# Substitutions in a minibinder against a Microbispora DUF2690 protein

The target was the DUF2690 domain-containing protein from Microbispora sp. GKU 823.

Target sequence: MLPYTFKQGQSKVDGADPARAGCVEAVTLTSQEIWSGPQRLGNIEVRYNAECGKAWARLDPNAALINFPSDDIRVRLETFRPADGSASRIDEKFVRDRHWAGMLSTRVGCVVARGQIVIDGQASDTVQTSCAHP

Starting binder: MSEEEKKKEEEEKKERKKILLELALKLGDYIEEKGFTKEEINELLKEFNKIMKKWKDDPDLLEEAIKELEELIKKVDEIAKKK

Backbone model:
Amino acid sequence: MLPYTFKQGQSKVDGADPARAGCVEAVTLTSQEIWSGPQRLGNIEVRYNAECGKAWARLDPNAALINFPSDDIRVRLETFRPADGSASRIDEKFVRDRHWAGMLSTRVGCVVARGQIVIDGQASDTVQTSCAHP
Amino acid sequence: MSEEEKKKEEEEKKERKKILLELALKLGDYIEEKGFTKEEINELLKEFNKIMKKWKDDPDLLEEAIKELEELIKKVDEIAKKK
């Protein structure tokens, strides 16, 4: 058995979690607000790590939503690469903080973030960013 | 109370909860857009969280929570004007 602290099977492949892959240093390439009617629920972002050559979708929620006492808030988020149709998706319960989907290489083509928030069964608009190039 | 009256009452509560959510999100935008310091944001969010906790602990306080949140939004606006 390999020592845990020295041999991590972390891979920088498409679909991987950027944090687990060690792609933590990032910049935001583009951002788009998520709306439900006139109300902004948060922003979705395309995050980029140049060392890894990867981008991923991240949700940055409205500060008030983090502490709003509803038990039924879900986050749908997708990293999408139009050039070949590759995608990494999450659909999970809101964790009262940022959410992110898996990363995709930017070498194949630009990357889009898509997102939606569902509160007590009522879905926001589904939004997407521009297609981001590093 | 009839089934029709129960449906109406529950729909009214849903609408009032939506109003509370709308006010909360408006406050969040206000805080993010008005150039407050990190310390100011933390204090305003503490006040917000107290209002939300009161309502969570006692759902009969929904209308009070709405009123208190409207007052907090006015306070935020007044603070922002001094900047």
């Amino acid at each position: 058995m390999l020592p845990y602290t020295f041999k991590q099977g972390q891979s920088k492949v498409d679909g991987a979690d950027p944090a687990r892959a060690g792609c933590v240093e990032a910049v935001t390439l583009t951002s788009q607000e998520i709306w439900s009617g006139p109300q902004r629920l948060g922003n979705i972002e395309v995050r980029y790590n140049a060392e890894c050559g990867k981008a991923w979708a991240r949700l940055d929620p409205n500060a008030a939503l983090i502490n709003f006492p509803s038990d039924d808030i879900r986050v749908r988020l997708e990293t999408f690469r139009p050039a070949d149709g590759s995608a990494s998706r999450i659909d999970e319960k809101f964790v009262r903080d940022r959410h992110w989907a898996g990363m995709l290489s930017t070498r194949v083509g630009c990357v889009v973030a898509r997102g939606q928030i569902v509160i007590d069964g009522q879905a926001s608009d589904t939004v997407q960013t521009s297609c981001a190039h590093p | 109370m009839s089934e029709e009256e129960k449906k109406k009452e529950e729909e009214e509560k849903k609408e009032r909860k939506k109003i509370l959510l709308e006010l909360a999100l408006k406050l969040g935008d206000y805080i993010e857009e008005k150039g407050f310091t990190k310390e100011e944001i933390n204090e305003l969010l503490k006040e917000f969280n107290k209002i939300m906790k009161k309502w969570k602990d006692d759902p009969d306080l929904l209308e009070e929570a709405i009123k208190e949140l409207e007052e907090l939004i006015k306070k935020v606006d007044e603070i922002a004007k001094k900047k």

All structures here were predicted, and every verdict on binding came from scoring their interfaces, not from measurement.

## Helix 1 and the surface around the target's Arg40

The first step was L25V. The binder's Leu25 lay against the target's Gln39, Leu41 and Asn62, with a backbone hydrogen bond to Asn62. Predicted affinity was far lower, and the variant had no reliable docked position. Valine is shorter and branches close to the backbone, so it probably could not fill leucine's space.

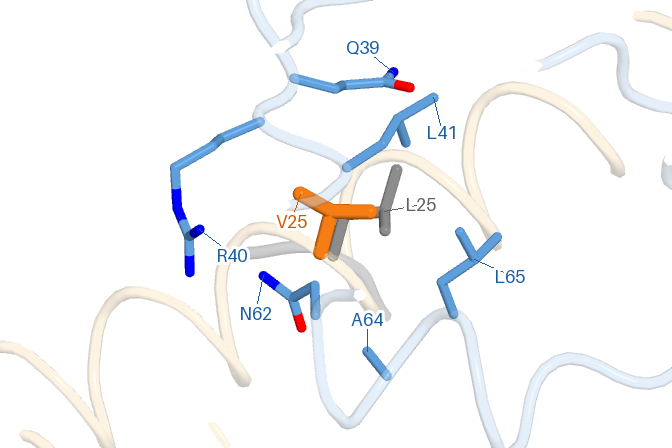
L25V, with the old side chain gray, the new one orange and target residues, including Gln39, Leu41 and Asn62, blue. Only one of the repeated predictions is pictured each time, with dashes for its possible hydrogen bonds; the description keeps to bonds found in a majority of the models.

Step 2 paired E32N with F48T. The binder's Glu32 had a salt bridge to the target's Arg40 and a hydrogen bond to the Ala63 backbone, while Phe48, on helix 2, rested on the target's Ala64 and Asn67. The result was a large predicted loss, with no trustworthy complex. Removing either the charge or the aromatic ring could have been responsible.

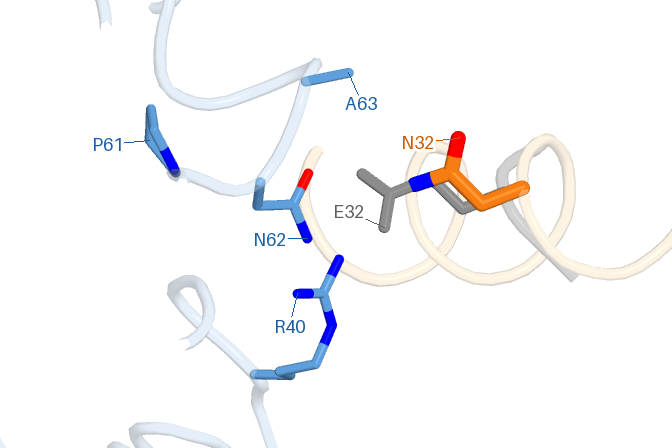
E32N near the target's Arg40 and Ala63, with the variant laid onto the earlier design's pose.

Step 3, E22T, altered a binder glutamate that touched the target's Gln39. The score hardly moved, and the starting design remained the incumbent. Threonine kept the contact, suggesting that it needed no negative charge, although the binder's Asp29 stopped packing against the target's Arg40.

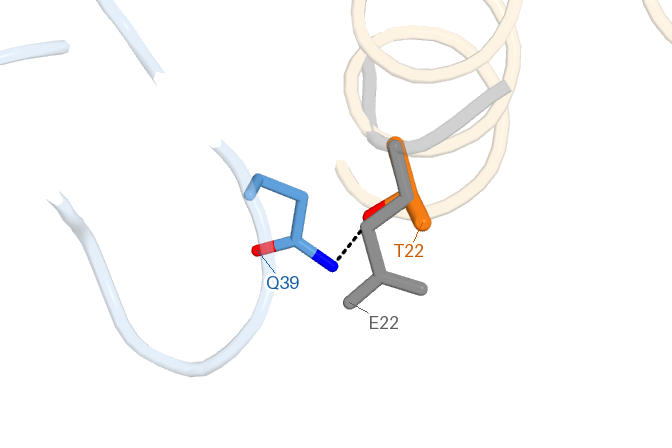
E22T beside the target's Gln39.

In step 4 came D29E. The binder's Asp29 packed and formed a salt bridge with the target's Arg40, and hydrogen-bonded to Asn62. The modelled interface deteriorated sharply. Glutamate held on to Arg40 but missed Asn62, and the binder's Glu32 lost its bond to the target's Ala63 backbone. The extra methylene probably put the carboxylate out of register.

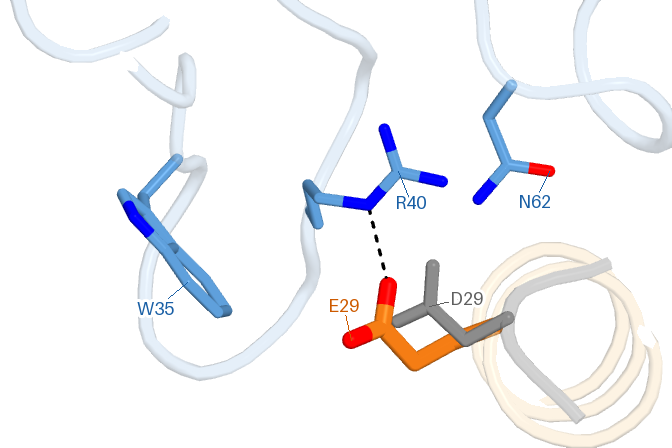
D29E with the target's Trp35, Arg40 and Asn62.

Step 5 combined E22R and A24L, at binder residues touching the target's Gln39 and Phe68 respectively. This variant was much less likely to bind, by the model, and could not be placed with confidence. Leucine may have crowded Phe68, or arginine may have been unwelcome near the target's Arg40; the pair did not separate these explanations.

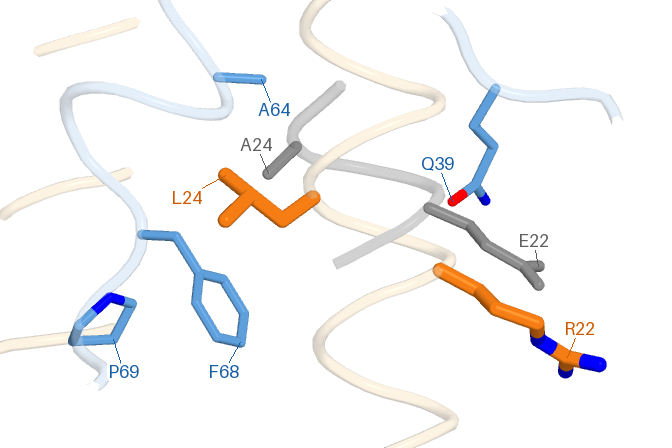
A24L and E22R with the target's Gln39, Ala64, Phe68 and Pro69.

Step 6 tried E22M alone, again at the binder's contact with the target's Gln39. Predicted affinity was essentially unchanged, and the incumbent stayed. Methionine touched Gln39 just as glutamate and threonine had, so this contact seemed fairly undemanding.

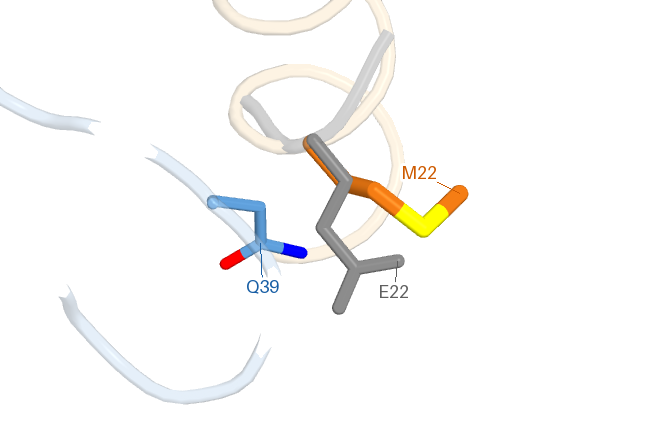
E22M next to the target's Gln39.

E32D, in step 7, shortened the binder acid that linked the target's Arg40 and Ala63 backbone. The modelled interface improved, and this variant became the incumbent. Aspartate kept both polar interactions and also packed against both residues. The binder's Ile31 now reached Ala63, although Asp29 gave up its packing on Arg40. A shorter side chain plausibly let this part of the helix sit closer.

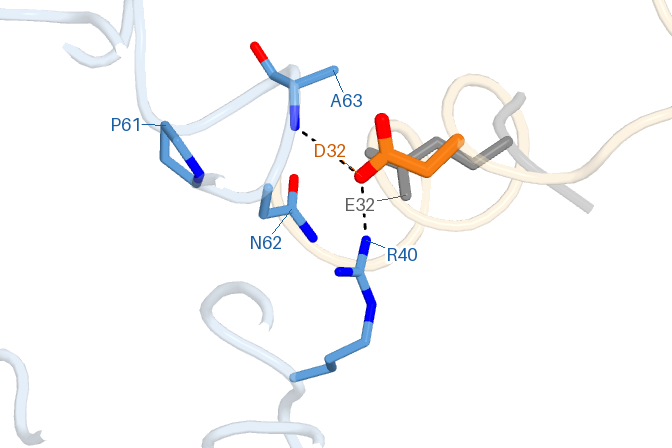
E32D among the target's Arg40, Pro61, Asn62 and Ala63.

Step 8 made D29A in the new incumbent, where the binder's Asp29 still bonded to the target's Arg40 and Asn62. A steep predicted loss followed, and no convincing binding mode emerged. Alanine can supply neither a salt bridge nor a side-chain hydrogen bond, and Asp32 apparently could not compensate.

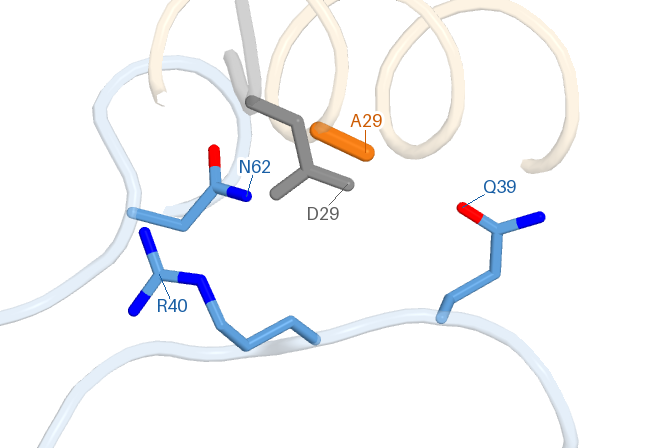
D29A with the target's Gln39, Arg40 and Asn62.

Step 9 joined E22R to L25I. Both original binder residues touched the target's Gln39, and Leu25 also met Leu41 and Asn62. The variant was far inferior by the score, its placement uncertain. Isoleucine shares valine's early branching, which would fit step 1, but Arg22 had now appeared in two poor variants and could equally have been the cause.

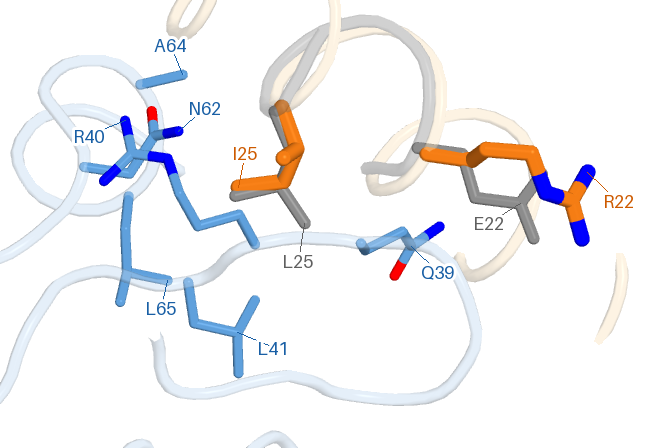
L25I and E22R near the target's Gln39, Arg40, Leu41 and Asn62.

With D29S, step 10 returned to the binder's link to the target's Arg40 and Asn62. Predicted affinity was lower. Serine only grazed those residues, and the binder's Ile31 contact and Asp32 hydrogen bond with the target's Ala63 both disappeared. Taken with glutamate and alanine, this suggested that both aspartate's charge and its length mattered, though the contacts did not explain why serine cost less than either.

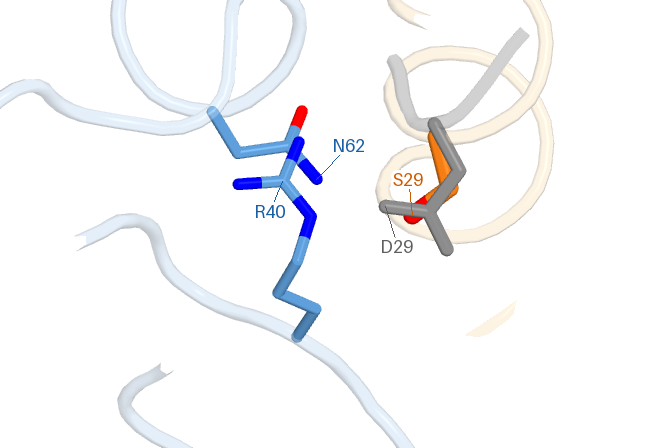
D29S beside the target's Arg40 and Asn62.

## Contacts along the target's Ala63 to Pro69

Step 11 introduced K56F on helix 2, where the binder's lysine leaned on the target's Pro69. The variant was inferior by the score. Phenylalanine still touched Pro69, and although aromatic rings often pack well on proline, this one reached no new partner. The contacts left the decline unexplained.

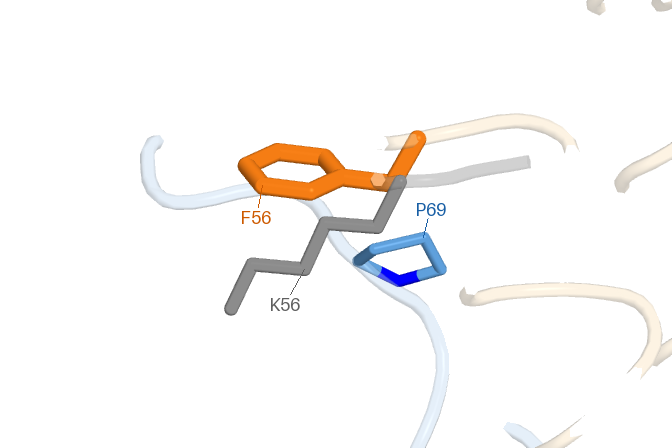
K56F against the target's Pro69.

Step 12 brought F48Y and K56A together. The binder's Phe48 sat against the target's Ala64 and Asn67, and Lys56 against Pro69. Predicted affinity was higher, so both substitutions joined Asp32 in the incumbent. Tyrosine no longer packed on Asn67, but stayed on Ala64 and hydrogen-bonded to its backbone, while alanine sufficed to touch Pro69. The added hydroxyl offered a plausible reason, but neither substitution was tested alone.

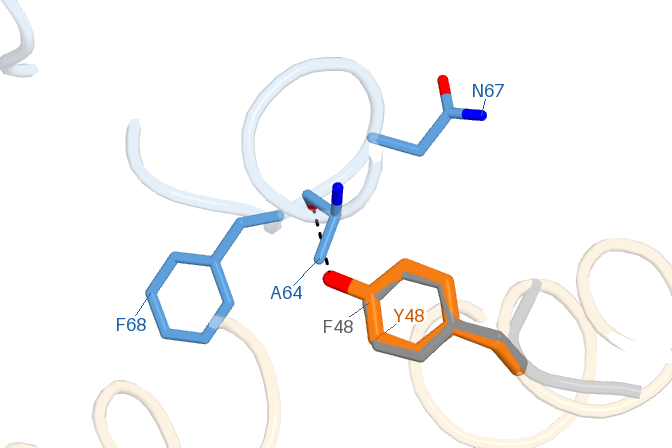
F48Y with the target's Ala64, Asn67 and Phe68.

In step 13, I31V trimmed the binder residue resting on the target's Ala63. The model rated this variant less likely to bind. Valine still touched Ala63, but the binder's Asp32 lost its hydrogen bond to that residue's backbone. Isoleucine's extra carbon may have helped position its neighbor.

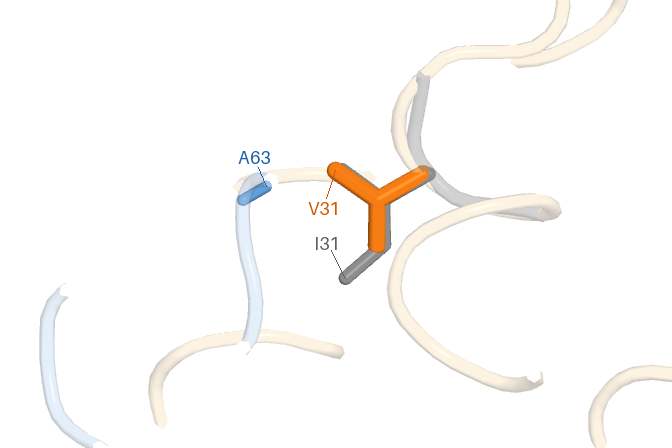
I31V beside the target's Ala63.

Step 14 combined K17H and Y48G. The binder's Lys17 only brushed the target's Phe68, whereas Tyr48 packed and hydrogen-bonded at Ala64. Predicted affinity fell a long way. Histidine remained marginal, and glycine made no lasting contact. Elsewhere, the binder's Ile31 left Ala63, Asp32 stopped packing on Arg40, and Asn49 lost its hydrogen bond to Asn67. New contacts from the binder's Leu25 to the target's Leu65, and from Lys38 to the target's Asp97, including a salt bridge, suggested a shifted pose. Replacing a ring with helix-weakening glycine was the likelier cause, though it was not isolated.

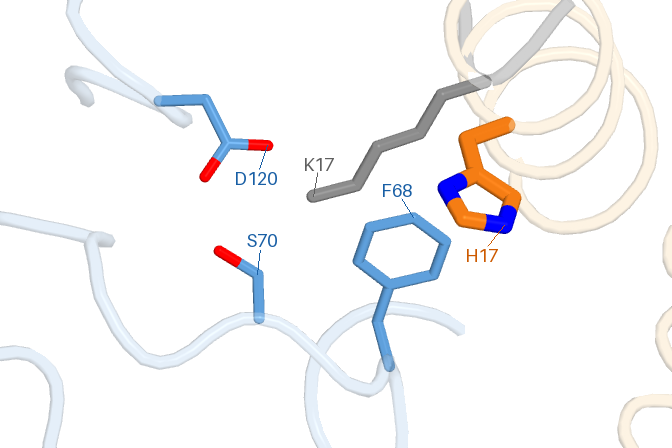
K17H near the target's Phe68, Ser70 and Asp120.

Step 15 was A24T, at the small binder residue tucked against the target's Phe68. It gave a predicted loss. Threonine touched both Phe68 and Ala64, the binder's Leu25 reached Leu65, and Tyr48 moved onto Asn67. However, Tyr48 lost its packing and hydrogen bond at Ala64, and the binder's Leu20 left Phe68. The added bulk seemed to displace better contacts, as leucine might have done in step 5.

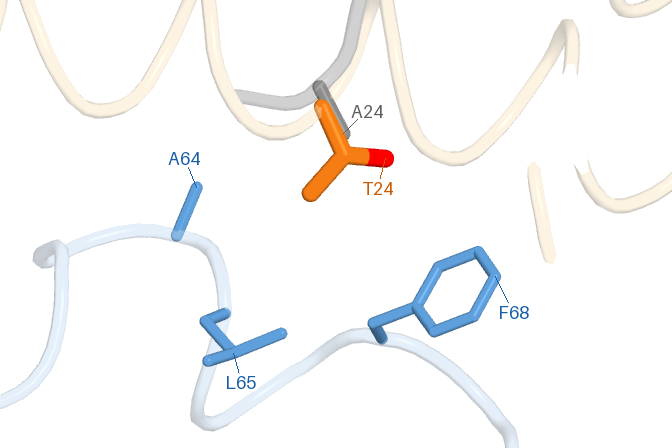
A24T with the target's Ala64, Leu65 and Phe68.

Step 16 paired W55F with I79L. The binder's Trp55 covered the target's Phe68 and Pro69, while Ile79, on helix 3, had no persistent target contact. The two designs were about level by the score, so the incumbent was kept. Phenylalanine touched only Pro69, and Leu79 stayed out of the interface. Tryptophan's reach to Phe68 therefore looked dispensable, at least in this pairing.

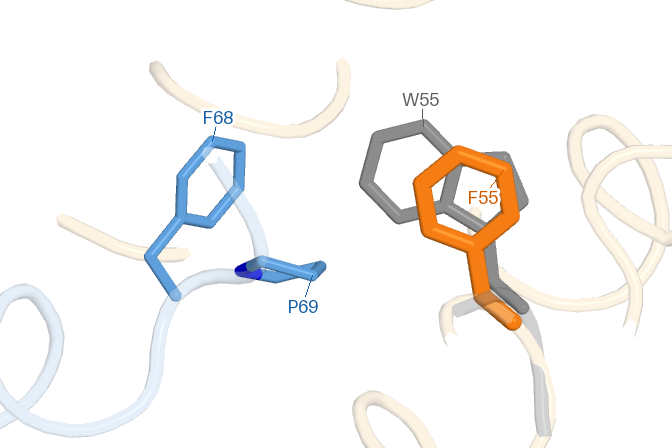
W55F beside the target's Phe68 and Pro69.

Step 17, I31L, changed the branching of the binder side chain on the target's Ala63. The modelled interface deteriorated. Leucine had no stable contact with the target, and the binder's Asp32 lost both its packing on Arg40 and its hydrogen bond to Ala63. As with valine, the effect spread next door, implying that isoleucine's particular shape mattered.

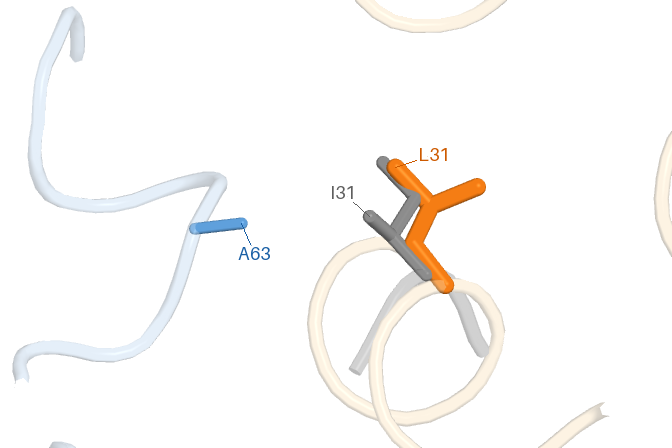
I31L near the target's Ala63.

## Helix 1 near the target's Gln122

Step 18 made K18P, at a binder lysine that by then scarcely reached the target's Gln122. The variant was much less likely to bind, by the model, with no dependable docking arrangement. So faint a contact was unlikely to explain this. More probably, proline, which lacks a backbone NH, distorted the helix just ahead of the binder's Leu21 and Leu25.

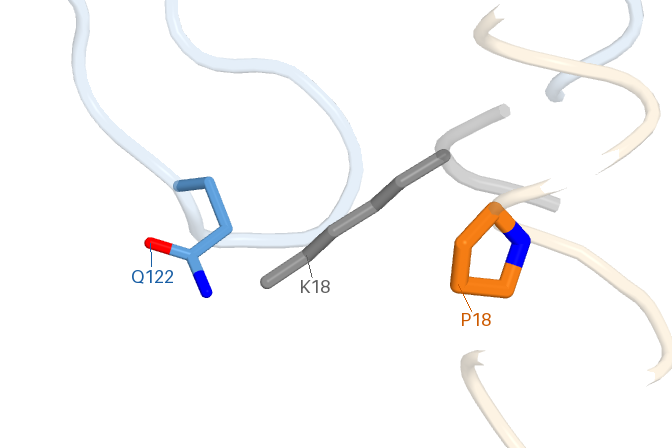
K18P near the target's Gln122.

## The whole interface

The best design was the incumbent from step 12, carrying E32D, F48Y and K56A. Its predicted affinity was far higher than that of the starting binder, and its interface was modelled with confidence.

Final binder: MSEEEKKKEEEEKKERKKILLELALKLGDYIDEKGFTKEEINELLKEYNKIMKKWADDPDLLEEAIKELEELIKKVDEIAKKK

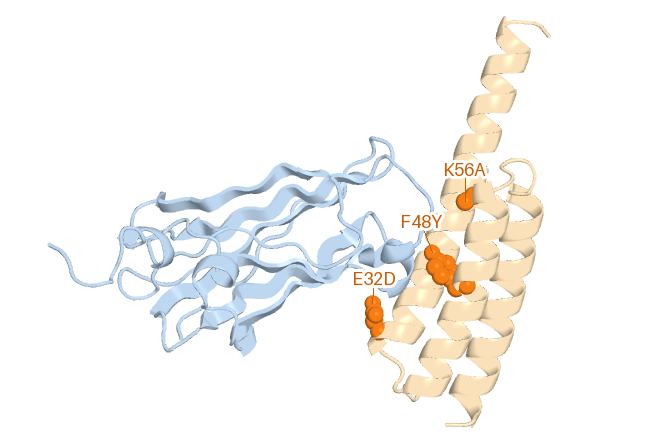
The final complex, with the target pale blue, the binder pale orange and side chains that differ from the start as orange spheres.

Around the target's Arg40, the predictions favored short acids on the binder. Asp29 also engaged Asn62, Asp32 reached the Ala63 backbone, and Glu33, never varied, added a salt bridge to Arg40. Beside them, the predictions preferred Leu25 against the target's Gln39, Leu41 and Asn62, and Ile31 against Ala63.

The target's Phe68 and Pro69 were covered by nonpolar binder residues: Leu20, Leu21, Ala24, Met52, Trp55 and Ala56, with Leu21 also touching the target's Ile119. The favored design had tyrosine at binder position 48, bonded to the target's Ala64 backbone, and Asn49 bonded to Asn67. Binder position 22 tolerated threonine or methionine, and position 55 appeared to accept a smaller ring.

The predictions argued against lengthening or neutralizing the binder's Asp29, reshaping Leu25 or Ile31, enlarging Ala24, placing phenylalanine at 56 or putting proline into helix 1. Arginine at 22 and loss of the ring at 48 were also suspect, though each was seen only alongside another substitution.